# Reshaping a nanobody against a Rhizobium meliloti ester cyclase

The surface this nanobody covered on the ester cyclase from Rhizobium meliloti was largely hydrophobic: a loop bearing tryptophan and methionine, a neighboring strand, and helices lined with leucines and aromatic rings. All structures and outcomes here were computed, and none was measured in an assay.

Target sequence: MSADAAKAVIRRFYTELFRDLASAEECISPDYVDHNNADAGHGPNVLRSHVAALLHTFPDFTIEIEDILAEGDRVVTRVSGRGTHAGTWMQIEPTGSVIHVKGINIDRVSNGRIVEH

Starting nanobody: QVQLVESGGGSVQAGGSLRLSCAASGSTISDYDMAWFRQAPGKGREGVAVIVDDPFYADAVKGRFTISQDNAKNTLYLQMNSLKPEDTAMYYCAAFRMPGFGSMVSSIEDIPYWGQGTQVTVSS

Co-folded model of the target and the binder:
Amino acid sequence: MSADAAKAVIRRFYTELFRDLASAEECISPDYVDHNNADAGHGPNVLRSHVAALLHTFPDFTIEIEDILAEGDRVVTRVSGRGTHAGTWMQIEPTGSVIHVKGINIDRVSNGRIVEH
Amino acid sequence: QVQLVESGGGSVQAGGSLRLSCAASGSTISDYDMAWFRQAPGKGREGVAVIVDDPFYADAVKGRFTISQDNAKNTLYLQMNSLKPEDTAMYYCAAFRMPGFGSMVSSIEDIPYWGQGTQVTVSS
């Protein structure tokens, strides 16, 4: 798969992630592993539980892609996110404040699906 | 890997002020999201203030405490004004990274870097 094709998969995934989780899950391999949450198991269910927890805490959470680069089967995505603090987070009760977060994701794509995060 | 060392704790009368420092080494503090937690005797550790993009505070300390960092000194601060006896606790500095989509640090147990703590005691 070309680097451009891999970037397209990743771009679609992050666009849909907090809009339409079922659509975002179609971008995910049954063998998907999230290295940042080794206890969550495999496949799209890992994603579902993380997104559910995040949206419980920040119901309006959204992310934007700031930059996207690829080499081989790996895609690096620089993102920014925001949400309103409406659930307990970091042992802080809901404050109604807006949080802003930034991050860099490294994802591996195989056969048109995300296999590793 | 970052190491964190808190200082500036002590005993103070209610209404007083203290400034806590958290000196970081091994990594640049600006590469992390930073937070202060506290733990009173017999209680669980609770969040006090977090810097991600903007500072953000537990309601119990809002308006009285200010979190800040000085990147040139690689140090996180907590300015504590109008102290109350219920602020008595061991105060801990913490560093973590919000890793992006769906992998947010959502639990205190997932925080990878902690200081050893500094005691704050506020008497009536």

Residues are numbered sequentially along each chain, without an antibody scheme. At the start, the binder's CDR3 loop reached the target's helices, while CDR2 and the framework lay along the stretch from target H85 to H100. Each round began from the best design so far, and only improvements were carried forward.

## Round 1: F101Y, G102S, M104L, S106M

In CDR3, F101 rested against target F13, Y14 and L17, and M104 against target L54, F58, F61 and W89. Binder G102 and S106 only grazed the surface.

The swapped form was predicted to grip the target more tightly and became the best design so far. Y101 kept the ring's packing and added hydrogen bonds to target Y32 and H50, while S102 bonded to target D34, H50 and H117. L104 retained only target L54, but M106 covered target L54, T57 and W89. The added hydroxyls and nonpolar surface may both have helped.

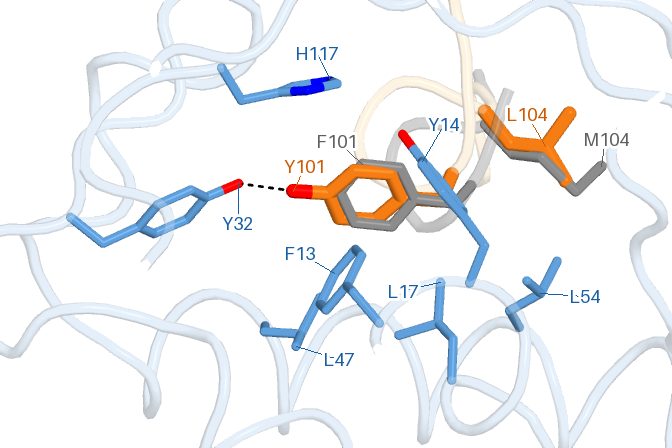
F101Y and M104L, with old side chains gray and new ones orange, near target F13, Y14, Y32 and L54 in blue. Each close-up shows one of several predicted models, with close polar atoms joined by dashes; the text follows the consensus of the predictions, so the two can differ.

## Round 2: D53S, A58V, Y101T, L104M

In CDR2, D53 formed a salt bridge with target K102, and A58 brushed target I92. Y101 bonded to target Y32, and L104 touched target L54.

Taken together, these swaps appeared binding-neutral in the prediction. The salt bridge vanished, T101 moved to target F61 and I63, and M104 regained target F58 and F61. New packing may have offset the lost polar contacts.

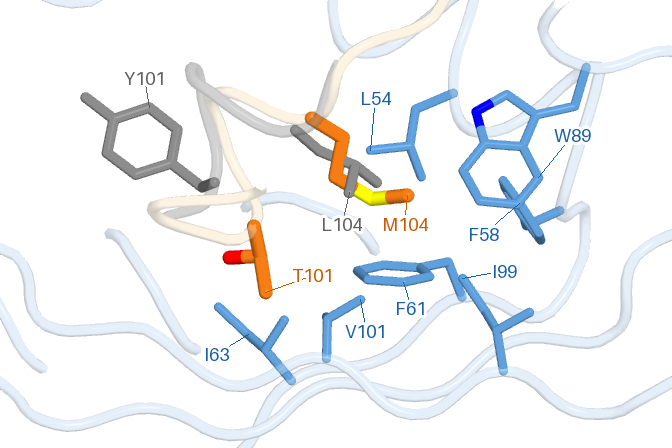
Y101T and L104M near target L54, F58, F61 and I63.

## Round 3: V52A, Y57H, L104Y

In CDR2, V52 leaned on target V101 and Y57 skimmed target I92 and T95. L104 met target L54.

In summary, this was a predicted setback. A52 lost the valine's packing, and Y104 lay against target H50 instead of L54. Shrinking one side chain and enlarging another probably spoiled the fit.

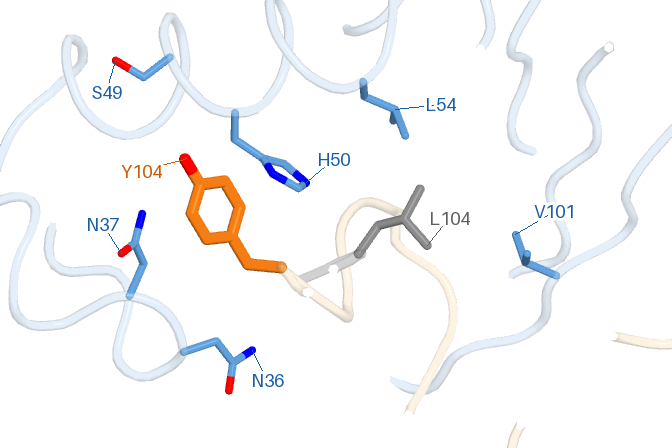
L104Y near target N36, H50 and L54.

## Round 4: P99S, S102R, V105I, S107D

In CDR3, P99 rested on target N36, and S102 bonded to target D34, H50 and H117. V105 touched target M90, which S107 grazed.

Computed affinity, relative to the best design so far, was maintained. R102 formed a salt bridge with target D107, I105 behaved like valine, and S99 made only light contact. The arginine's gains may have balanced losses nearby.

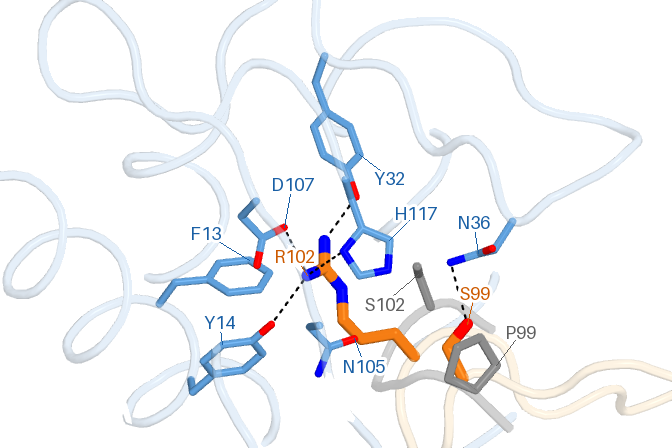
S102R and P99S near target Y32, N36, D107 and H117.

## Round 5: F96I, M98I, S103F

In CDR3, F96 contacted target M90, M98 contacted target V101, and S103 hydrogen-bonded to target N36.

On the target, the prediction was a probable wash. F103 settled among target F18, F61, I63, V79 and V101, but both isoleucines lost their predecessors' packing. One hydrophobic contact area seemed to have been traded for another.

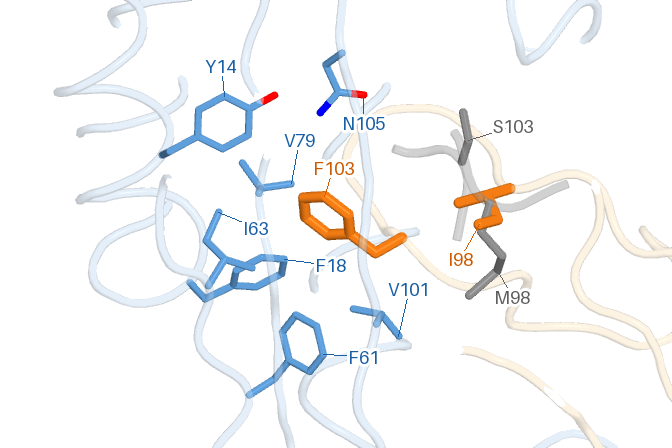
S103F and M98I near target F18, F61 and I63, with the old binder laid onto the new pose.

## Round 6: Y101L, S102H, I108S, I111W

Y101 and S102 supplied hydrogen bonds to target Y32, D34, H50 and H117. Further along CDR3, I108 touched target Q91 and I111 touched target M90.

This form was predicted to grip far less tightly. It could not be placed reliably on the target, so no contacts could explain the loss.

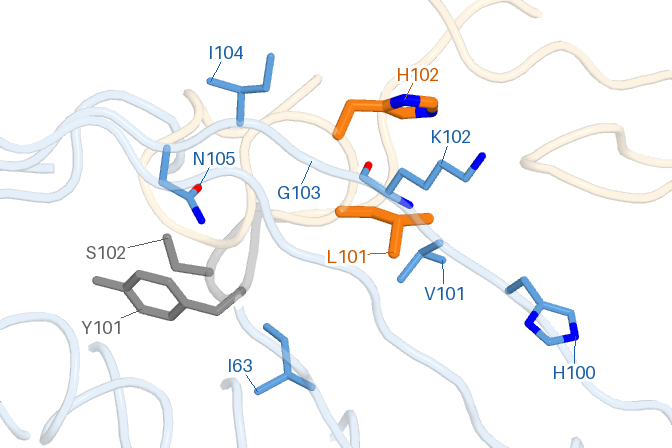
Y101L and S102H near target I63, V101 and N105, with the variant laid onto the earlier design's pose.

## Round 7: Y101F, V105T

Y101 bonded to target Y32 and sat against target F13 and Y14. V105 touched target M90, and its backbone bonded to target W89.

As a pair, the swaps appeared neutral for modelled binding. F101 relocated to target F61, I63 and V79, and T105 to target H50, A53 and L54. CDR3 apparently found a different, comparably good arrangement.

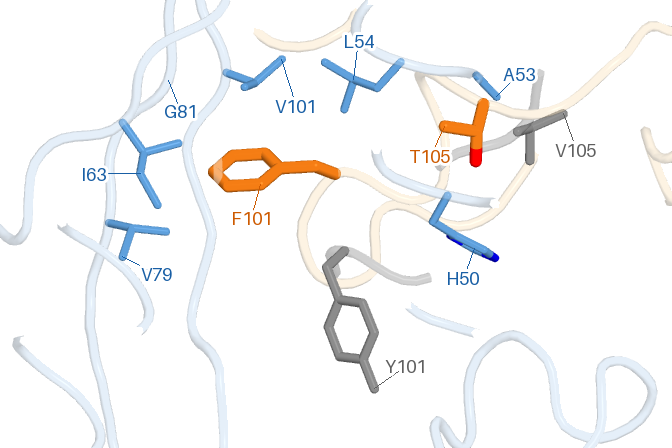
Y101F and V105T near target H50, L54, I63 and V79, with the old binder laid onto the new pose.

## Round 8: F56Y, D59Q, Y101L, L104I

In CDR2, F56 nestled against target H85, W89, I92 and S97, and D59 brushed target T95. Y101 bonded to target Y32 and H50, and L104 met target L54.

The computed verdict was a setback. Y56 gained a bond to the backbone of target H100, and I104 still touched target L54. L101 lost the tyrosine's hydrogen bonds and some packing, which may have contributed.

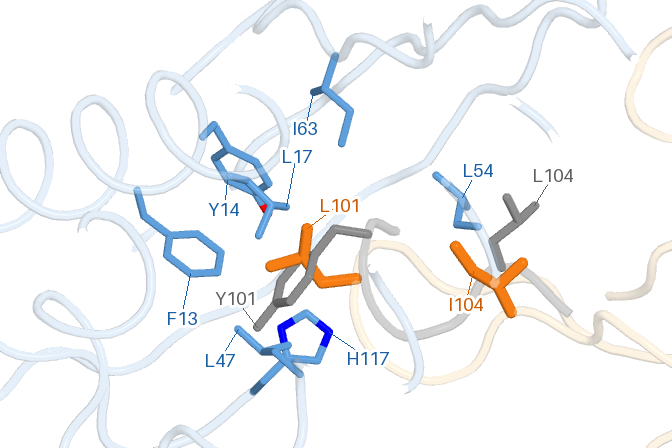
Y101L and L104I near target F13, Y14, L17 and L54.

## Round 9: T28S, V105T

T28 in CDR1 had no lasting contact, while V105 lay against the target loop at W89 and M90.

Predicted affinity increased over the best design so far, and both swaps were kept. S28 stayed off the interface, and T105 moved to target L54. Binder Y101 left target F13 and Y14 for the hydrophobic patch of F18, L54, F61, I63 and V79. This reseating was a plausible cause, although V105T had brought no net gain alongside Y101F.

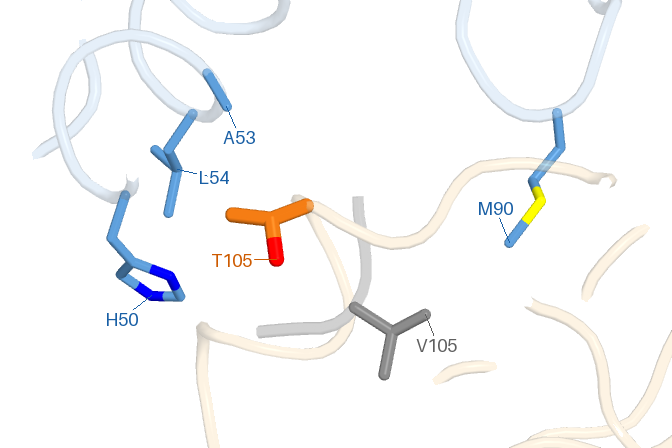
V105T near target H50, A53, L54 and M90.

## Round 10: V50Q, Y101W

V50 in CDR2 pressed against target W89, and Y101 occupied the patch around target F61.

The model indicated a probable impairment on the target. Q50 made only glancing contact, and W101 shifted toward target Y14, L17 and H50. Polar glutamine may have suited the greasy target loop poorly, and tryptophan may have been too bulky for the tyrosine's place.

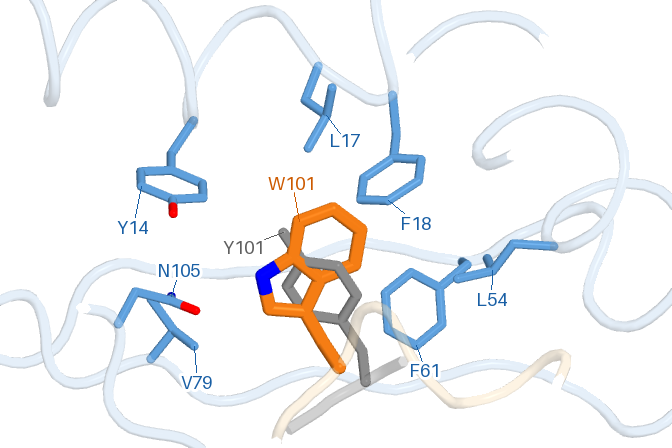
Y101W near target Y14, L17, F18 and L54.

## Round 11: D33N, P99R, S102G

D33 in CDR1 had no stable contact, P99 rested on target N36, and S102 bonded to target H50.

The resulting binder was expected to grip less tightly. Its pose shifted, and although N33 bonded to the backbone of target H100, R99 and G102 hardly touched the target. Removing proline and adding glycine may have loosened CDR3.

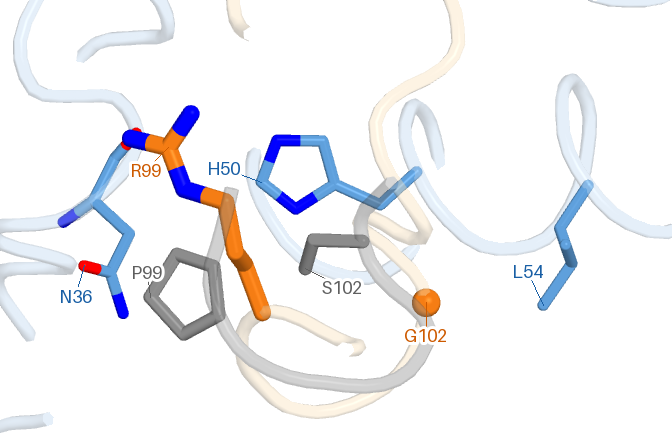
P99R and S102G near target N36, H50 and L54.

## Round 12: S102D, S107N

S102 hydrogen-bonded to target H50, and S107 grazed target M90.

Taken on their own, these two swaps appeared neutral for predicted binding. D102 kept the bond and added packing against target H50, but approached the like charge of target D34. Those effects may have cancelled, while N107 made no lasting contact.

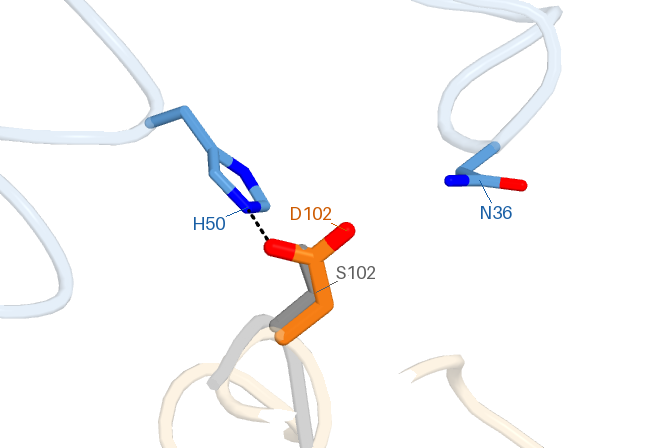
S102D near target N36 and H50.

## Round 13: F56L, T105N, I108M

F56 touched target H85, W89 and I92, T105 touched target L54, and I108 touched target Q91.

In summary, this was a predicted improvement, and all three swaps were carried forward. Binder N105 hydrogen-bonded to the backbone of target H50 and L54 and to the H50 side chain. L56 kept target H85 and W89, and M108 kept target Q91. An amide can both donate and accept hydrogen bonds, which probably suited this helix, though its effect was not isolated.

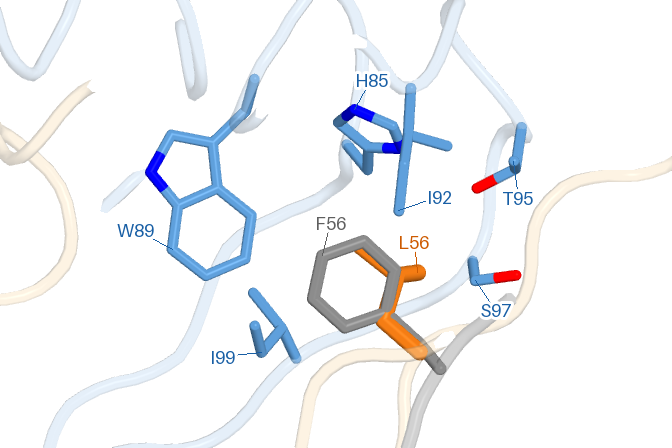
F56L near target H85, W89 and I92.

## Round 14: D53G, F96L, L104F, M106V

D53 lay against target H100 and K102, and F96 against target M90. L104 now sat among target L54, F58, F61, W89 and V101, and the M106 backbone bonded to target W89.

Computed affinity decreased sharply from the best design so far. The pose shifted, F104 lost target F61, V106 lost the bond to target W89, and framework G47 lost its backbone bond with target Q91. A rigid ring in the leucine's space may have helped displace the binder.

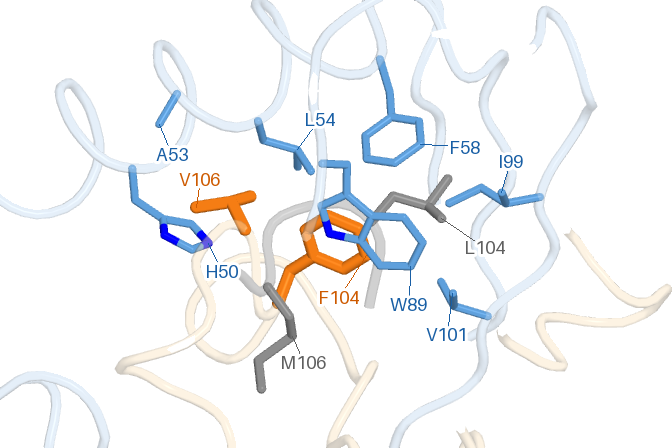
L104F and M106V near target L54, F58 and W89, with the old binder laid onto the new pose.

## Round 15: V52I, F96L, S102G, L104G

V52 contacted target W89 and V101, F96 met target M90, and S102 brushed target H50. L104 filled the hydrophobic cluster around target F58.

On the target, the prediction was a probable impairment, and a large one. The binder shifted, I52 moved to target I99 and L96 to target W89, and G104 made no stable contact. Removing the leucine side chain was a likely contributor.

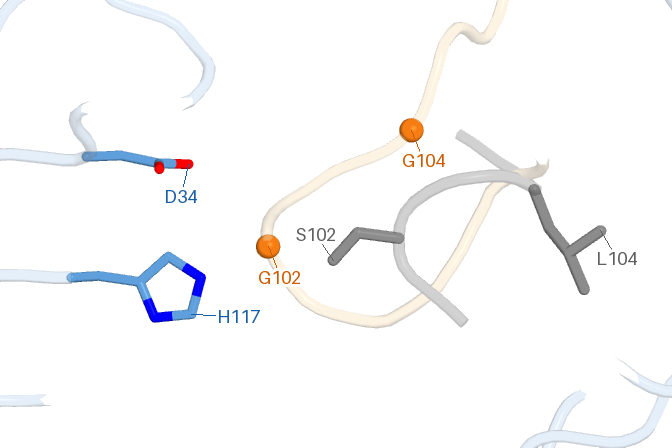
L104G and S102G with target D34 and H117, the old binder laid onto the new pose.

## The resulting design

The best design came from round 13 and was predicted to bind far better than the start, with a confidently modelled interface. It carried T28S, F56L, F101Y, G102S, M104L, V105N, S106M and I108M.

Final nanobody: QVQLVESGGGSVQAGGSLRLSCAASGSSISDYDMAWFRQAPGKGREGVAVIVDDPLYADAVKGRFTISQDNAKNTLYLQMNSLKPEDTAMYYCAAFRMPGYSSLNMSMEDIPYWGQGTQVTVSS

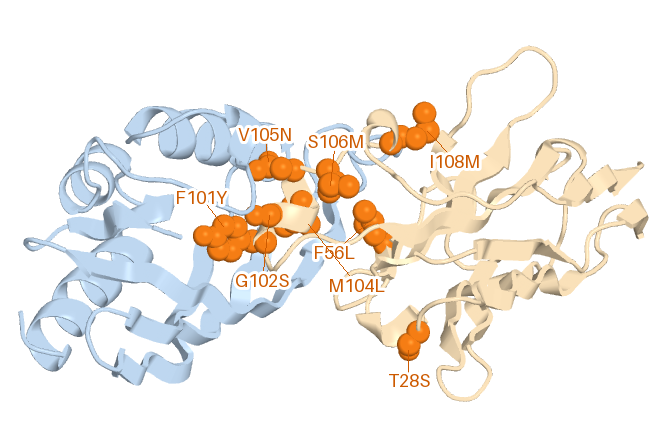
The whole final complex, with the target pale blue, the binder pale orange and the changed side chains as orange spheres.

## What this target wants from a binder

The predictions favored hydrophobic CDR3 anchors with a polar neighbor. Binder Y101 covered the patch around target F18, F61 and I63, L104 fitted among target L54, F58 and W89, and binder N105 hydrogen-bonded to the target helix at H50. Nonpolar side chains at binder positions 37, 50, 52, 56, 96 and 111 enclosed target W89 and M90, supported by backbone bonds from binder G47.

Most lessons came from combined swaps, so they were tendencies. Binder position 104 did best with leucine and tolerated methionine, whereas aromatics, isoleucine and glycine appeared only in losing designs. Position 101 did best with tyrosine, with phenylalanine and threonine tolerated, and position 102 accepted serine, aspartate or arginine. The predictions argued against leucine or tryptophan at 101, new glycines in CDR3, and combinations that shifted the whole binder from its pose.